User: The target is an archaeal HicB family antitoxin from a type II toxin-antitoxin system.

Target sequence: MSDGDPTERSSTDPDLPAGWTVWNDEPEGRRILAYRPDVFDGDEFPPACMPTLYVAAGAPNRPASEAEYGTTRVWRVEFFLEPEVELVPARTYDTREEAVAGARELAAEFARGELDYRGAYQVPREEYFDELDELTGE

Starting nanobody, numbered sequentially like the target: QVQLVQSGGGLVQAGGSLRLSCAASVRSLSGFMVGWYRQAPGKQRELVADILSSRHAEYADSGKGRFTISRDNAKNTVYLQMNRLKPEDTAVYYCHASSIANDDLEAWGQGTQVTVSS

All structures and binding outcomes here are computed predictions, not measurements.

What does Asp103Leu in the binder's CDR3 do?

Expert: It gives a predicted loss. Asp103 only grazes the target's Trp23, while leucine packs against both Trp23 and the target's Arg9. The added contact does not explain the loss, and the starting design remains the incumbent.

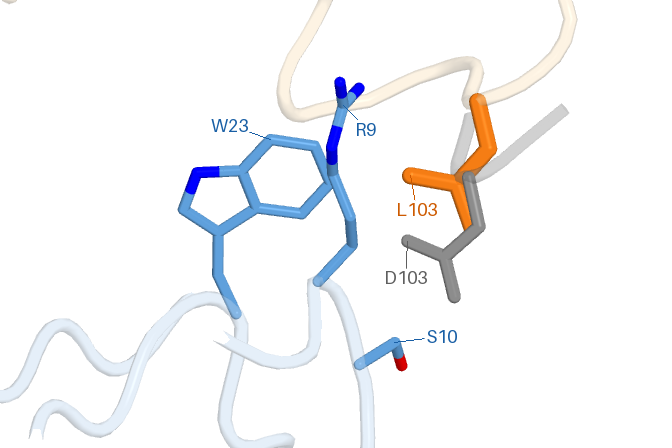
Asp103Leu near target Arg9, Ser10 and Trp23, with the old side chain gray, the new one orange and target residues blue. The close-ups each come from a single predicted structure, whose polar contacts are dashed; some don't hold up in repeat predictions, and the text doesn't count them.

User: What about Arg55Asn in CDR2?

Expert: Predicted affinity is lower. Arg55 forms salt bridges with the target's Glu78 and Glu86. The shorter, neutral asparagine makes neither and just brushes target Pro83, with the binder in a different pose. This acidic patch seems to suit a long, positive side chain.

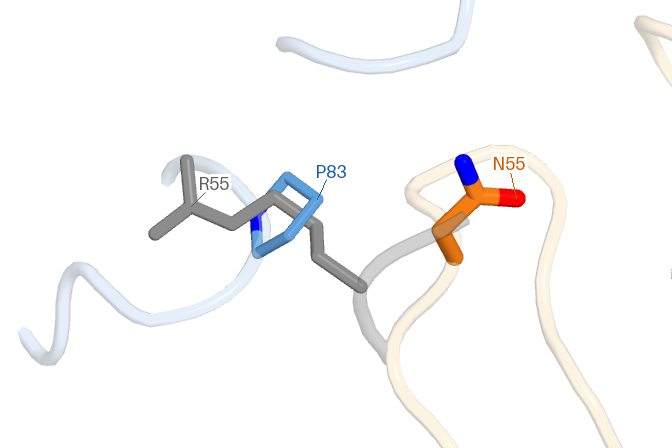
Arg55Asn near target Pro83, with the old binder laid onto the new pose.

User: And Asp50Trp, also in CDR2?

Expert: That brings a large predicted loss. Asp50 pairs with the target's Arg30, despite lying near the like charge of target Glu26. With tryptophan, the binder cannot be placed reliably, so lost charge pairing and excess bulk are only plausible causes.

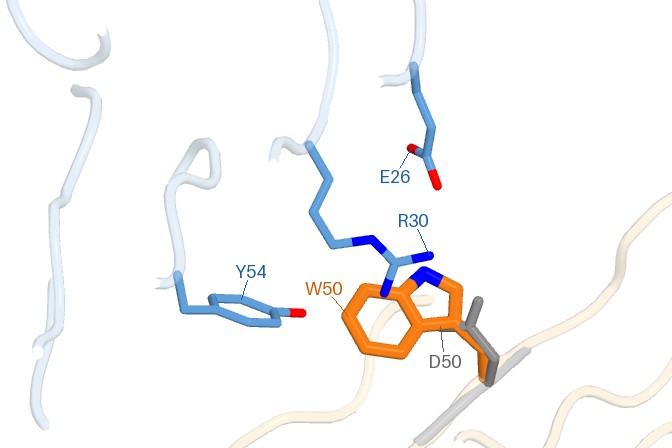
Asp50Trp laid onto the earlier pose, near target Glu26, Arg30 and Tyr54.

User: How does Met33Phe in CDR1 fare?

Expert: It lowers predicted affinity. Methionine rests on the target's Trp23, whereas phenylalanine meets target Arg30 and Ile32 instead. The binder shifts, and its Ile100 loses a backbone hydrogen bond to Trp23. A rigid ring may fit here less well than a flexible chain.

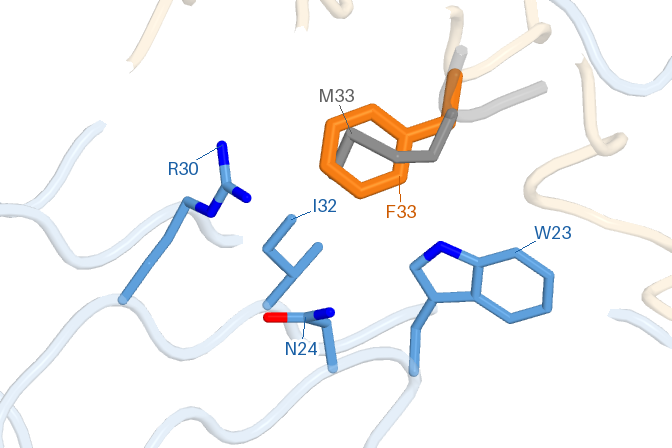
Met33Phe near target Trp23, Arg30 and Ile32.

User: What happens with Ser99Tyr in CDR3?

Expert: This is a predicted gain, and the variant becomes the incumbent. Serine makes a backbone hydrogen bond to the target's Trp23. Tyrosine instead hydrogen-bonds to the backbone of target Phe40 and lies against the target's Phe40, Asp41, Pro47 and Met50. Its broad ring and polar tip probably suit these loops.

As the pose adjusts, binder Phe32, Leu52 and Ile100 pick up target Pro47, Trp23 and Pro37, respectively. Ile100 gives up its backbone bond to Trp23, and binder Ala101 leaves Pro47.

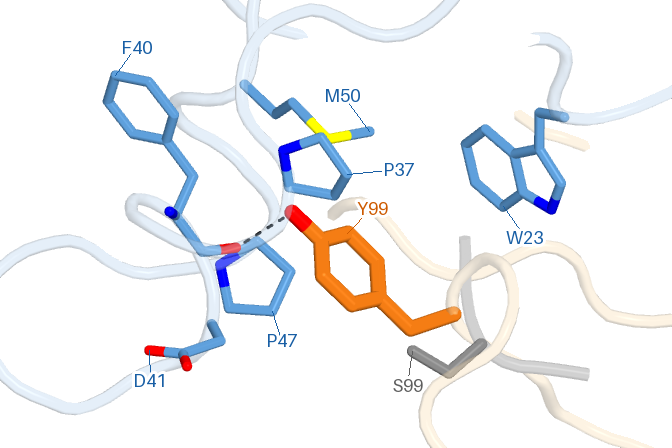
Ser99Tyr near target Trp23, Phe40, Asp41, Pro47 and Met50.

User: What does Met33Leu/Ser53Thr do on that background?

Expert: Predicted affinity is higher, so both swaps carry forward. Leu33 keeps methionine's contact with the target's Trp23. In CDR2, Ser53 hardly reaches target Pro83, while threonine, with its extra methyl, packs against Pro83 and target Phe80. The binder shifts: its Tyr99 gains target Pro37, its Leu52 leaves Phe80, and its Arg55 loses the salt bridge to target Glu86. Neither swap appears alone, so the credit cannot be divided.

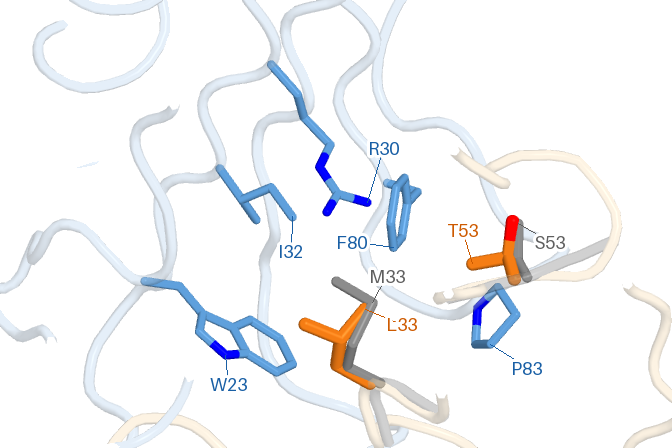
Met33Leu/Ser53Thr near target Trp23, Phe80 and Pro83.

User: How about Leu33Arg/Ile100Val?

Expert: The predicted loss is large. In the incumbent, both residues touch the target's Trp23, and Ile100 also reaches target Pro37 and Met50. The variant has no dependable pose. Putting a charge against this nonpolar surface could be responsible, as could shortening residue 100, or both.

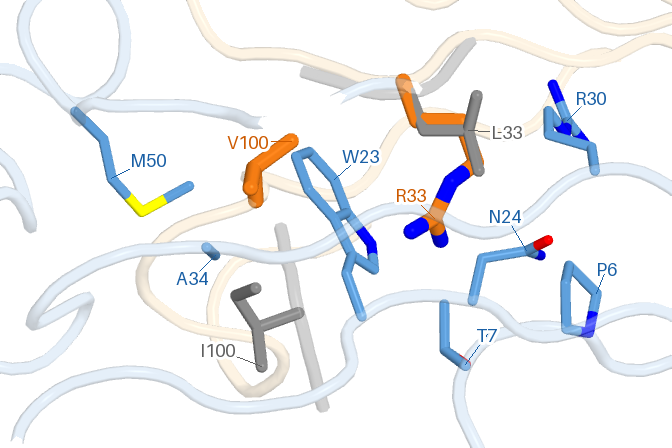
Leu33Arg/Ile100Val laid onto the earlier pose, near target Trp23, Arg30 and Met50.

User: And Ser28Thr in CDR1?

Expert: Predicted affinity is essentially unchanged, and the incumbent keeps serine. Although the pose moves, neither residue makes a lasting contact with the target, which probably leaves the added methyl little to do.

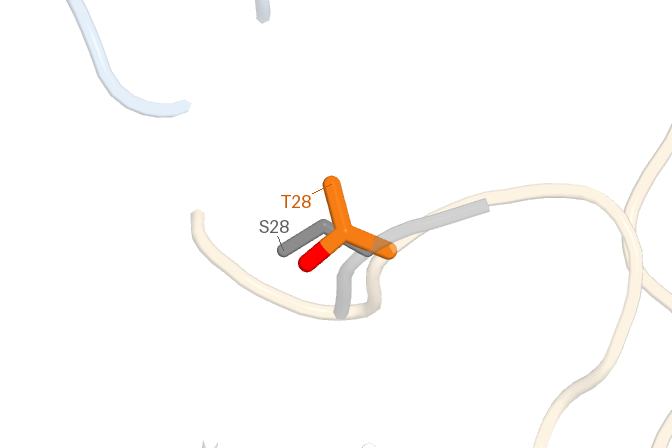
Ser28Thr, with no target residue close enough to draw.

User: What comes of Ser30Arg/Asp50Ser?

Expert: Predicted affinity is far lower. The binder's Ser30, in CDR1, skims target Pro47, Ala48 and Pro83, while Asp50 holds the salt bridge to the target's Arg30. No trustworthy pose emerges for the variant. Like Asp50Trp, it removes that bridge, which suggests the acid matters, though the bulky new arginine may also contribute.

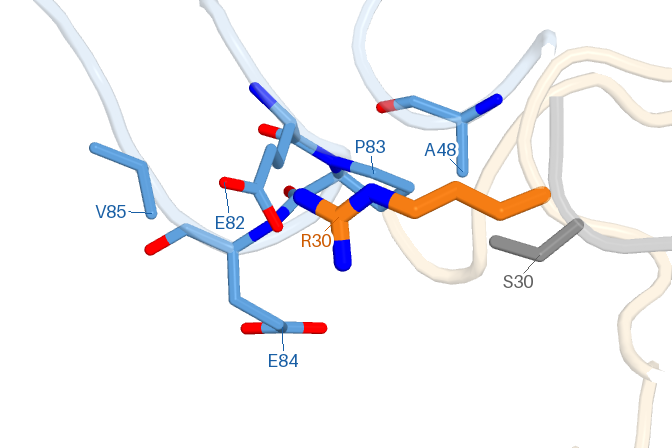
Ser30Arg laid onto the earlier pose, near target Ala48, Pro83 and Glu84.

User: What does Glu58Asp in CDR2 do?

Expert: It causes a large predicted loss. Glu58 lies against the target's Arg30 and hydrogen-bonds to target Tyr54. Aspartate, one carbon shorter, does neither and sits near the like charge of target Glu26. In the shifted pose, binder Phe32, His56 and Tyr99 also lose packing. Reach appears to matter here, since the charge is the same.

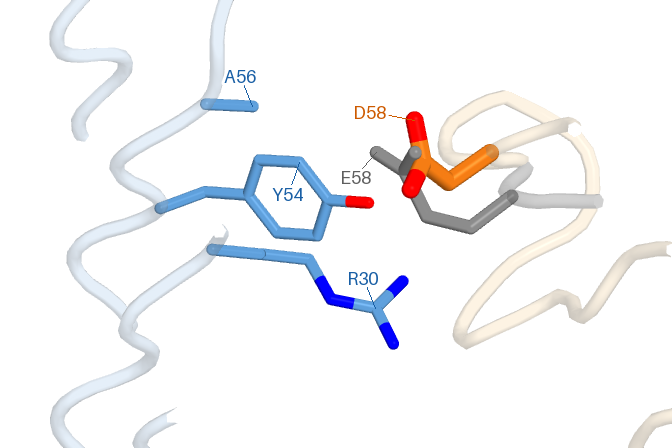
Glu58Asp near target Arg30, Tyr54 and Ala56.

User: And Gly31Pro in CDR1?

Expert: Predicted affinity is much lower. Glycine lightly touches the target's Trp23, Pro47 and Ala48. Proline settles against Pro47, but the neighboring binder residues Phe32 and Leu33 come off Pro47 and Trp23, and binder His56 stops packing against target Glu78. Proline's restricted backbone may distort the loop.

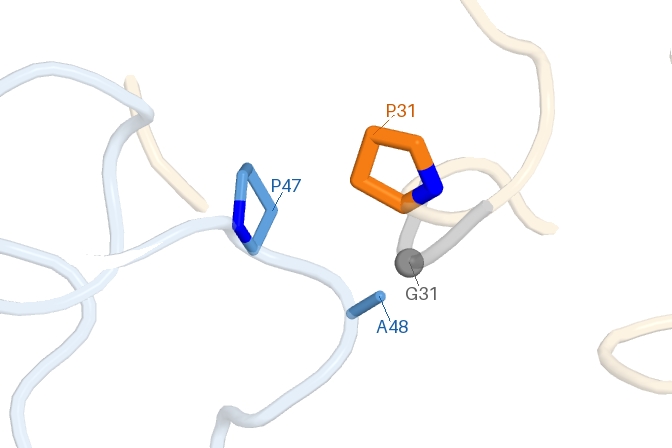
Gly31Pro near target Pro47 and Ala48.

User: How does Phe32Ile/Tyr99Gly compare?

Expert: It shows a predicted loss. Phe32 rests on the target's Pro47, whereas isoleucine finds no stable partner. Gly99 makes a backbone hydrogen bond to target Trp23, as serine did, but has no side chain to replace tyrosine's packing around target Phe40. Binder Ser30 moves onto Pro47 and target Ala48, apparently without making up for the two rings. Each swap's share is unknown.

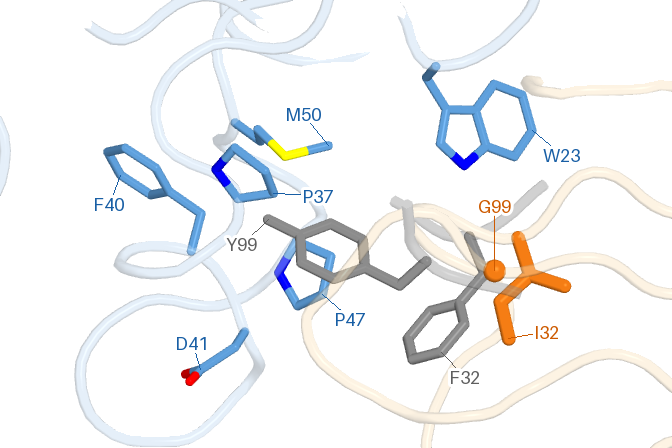
Phe32Ile/Tyr99Gly near target Trp23, Phe40 and Pro47.

User: What about His96Tyr in CDR3?

Expert: Predicted affinity is lower. Histidine grazes the target's Pro6 and tyrosine its Arg9, so the direct contacts explain little. The cost may come from the altered pose, in which binder Phe32, His56 and Tyr99 lose packing, even though binder Glu58 gains a salt bridge to target Arg76.

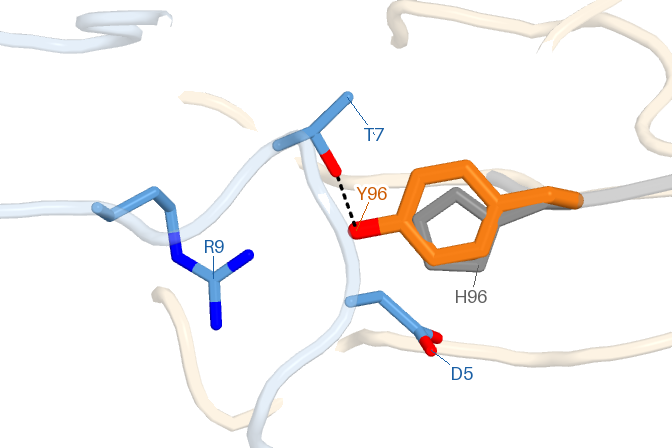
His96Tyr near target Asp5, Thr7 and Arg9, with the old binder laid onto the new pose.

User: And Tyr99Arg?

Expert: The result is a predicted loss. Arginine hydrogen-bonds to the backbone of target Asp41, but gives up tyrosine's bond to target Phe40 and its packing across the surrounding loops. Binder Phe32 also leaves target Pro47. Length and a hydrogen bond seem insufficient to replace the ring.

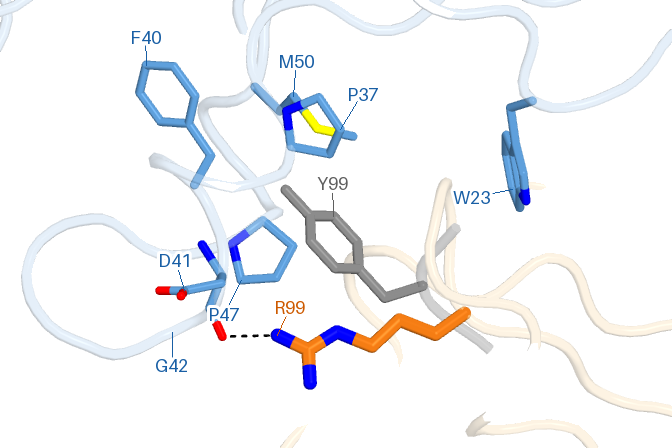
Tyr99Arg near target Phe40, Asp41, Pro47 and Met50.

User: What does Ser30Glu do?

Expert: It lowers predicted affinity. Glutamate presses against the target's Pro47 and Ala48, which serine only skims, and the pose shifts. One possible cost is bringing a charge against nonpolar residues with no partner to balance it.

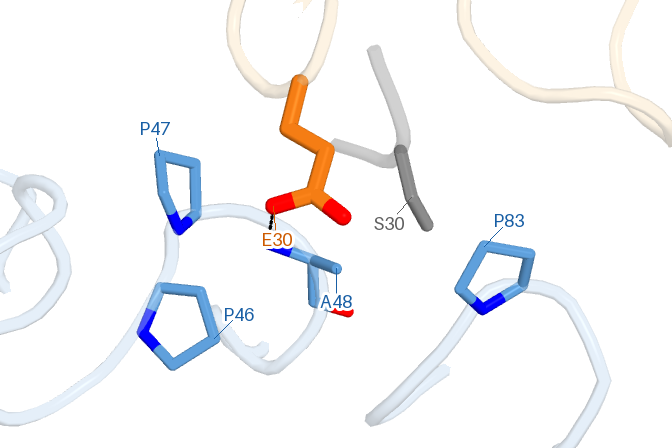
Ser30Glu near target Pro46, Pro47, Ala48 and Pro83.

User: How does Ile100Tyr in CDR3 fare?

Expert: It yields a predicted gain and becomes the incumbent. Isoleucine contacts the target's Trp23, Pro37 and Met50. Tyrosine keeps the first two and trades Met50 for packing and a hydrogen bond with target Thr21. Elsewhere, binder Leu52 regains target Phe80, while Tyr99 comes off target Asp41. Tyrosine probably fits because it covers nonpolar surface while reaching a polar neighbor.

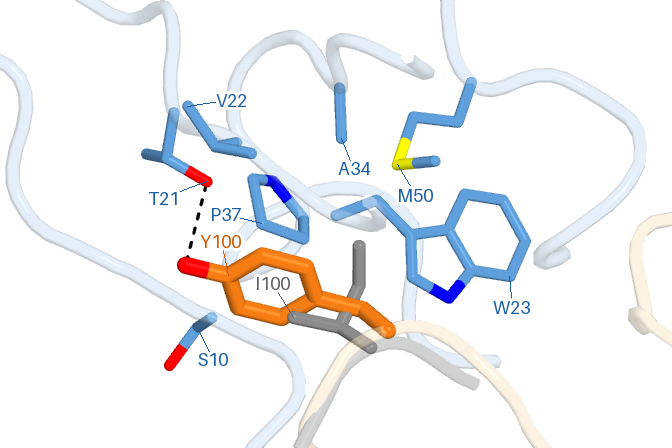
Ile100Tyr near target Thr21, Trp23, Pro37 and Met50.

User: And Tyr99Asp?

Expert: Predicted affinity is far lower, so Tyr99 stays. Tyrosine bonds to the backbone of target Phe40 and packs against the target's Phe40, Pro47 and Met50, while aspartate scarcely reaches Pro47. Binder Phe32 and Leu33 lose their packing too, and Arg55 loses a hydrogen bond to target Asn61. A short acid seems poorly matched to this largely nonpolar patch.

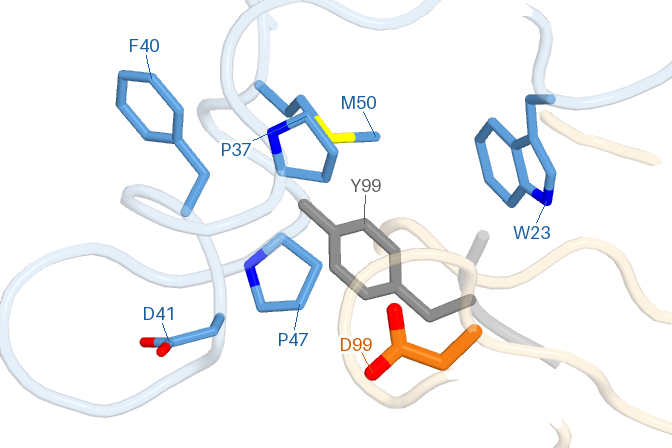
Tyr99Asp near target Phe40, Asp41, Pro47 and Met50.

User: Which design is best overall, and what does this target want from a binder?

Expert: The best carries Met33Leu/Ser53Thr/Ser99Tyr/Ile100Tyr. Its predicted affinity is far higher than the starting design's, and its interface is modelled with confidence.

Final sequence: QVQLVQSGGGLVQAGGSLRLSCAASVRSLSGFLVGWYRQAPGKQRELVADILTSRHAEYADSGKGRFTISRDNAKNTVYLQMNRLKPEDTAVYYCHASYYANDDLEAWGQGTQVTVSS

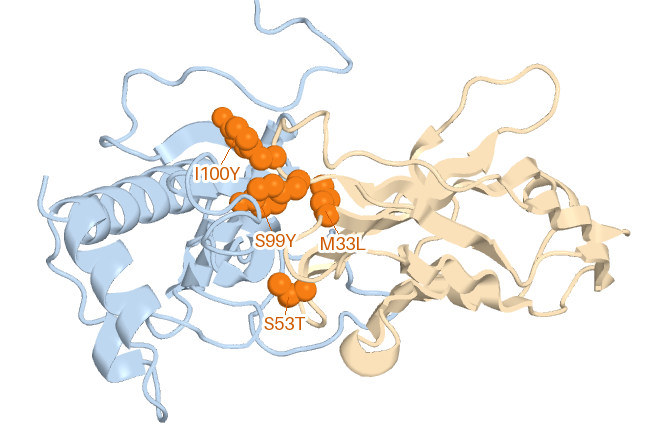
The final complex, with the target pale blue, the binder pale orange and side chains that differ from the start as orange spheres.

The predictions favor two tyrosines in CDR3, each combining ring packing with a hydrogen bond: Tyr99 against the target's Phe40, Pro47 and Met50, and Tyr100 against its Thr21, Trp23 and Pro37. In CDR1, they favor a flexible Gly31, Phe32 on target Pro47, and an aliphatic residue such as Leu33 on target Trp23.

In CDR2, the favored design packs Leu52, Thr53 and His56 around target Phe80, with His56 also hydrogen-bonding to target Glu78. Its charged residues appear to need both charge and reach: Asp50 for target Arg30, Arg55 for target Glu86 and Asn61, and Glu58 for target Arg30 and Tyr54.

The predictions disfavor small or charged residues at binder position 99, phenylalanine at 33, proline at 31, shorter side chains at 55 or 58, and replacing Asp50. They also show that extra contact need not help: Leu103 and Glu30 on the binder each touch more of the target, yet predicted affinity is lower.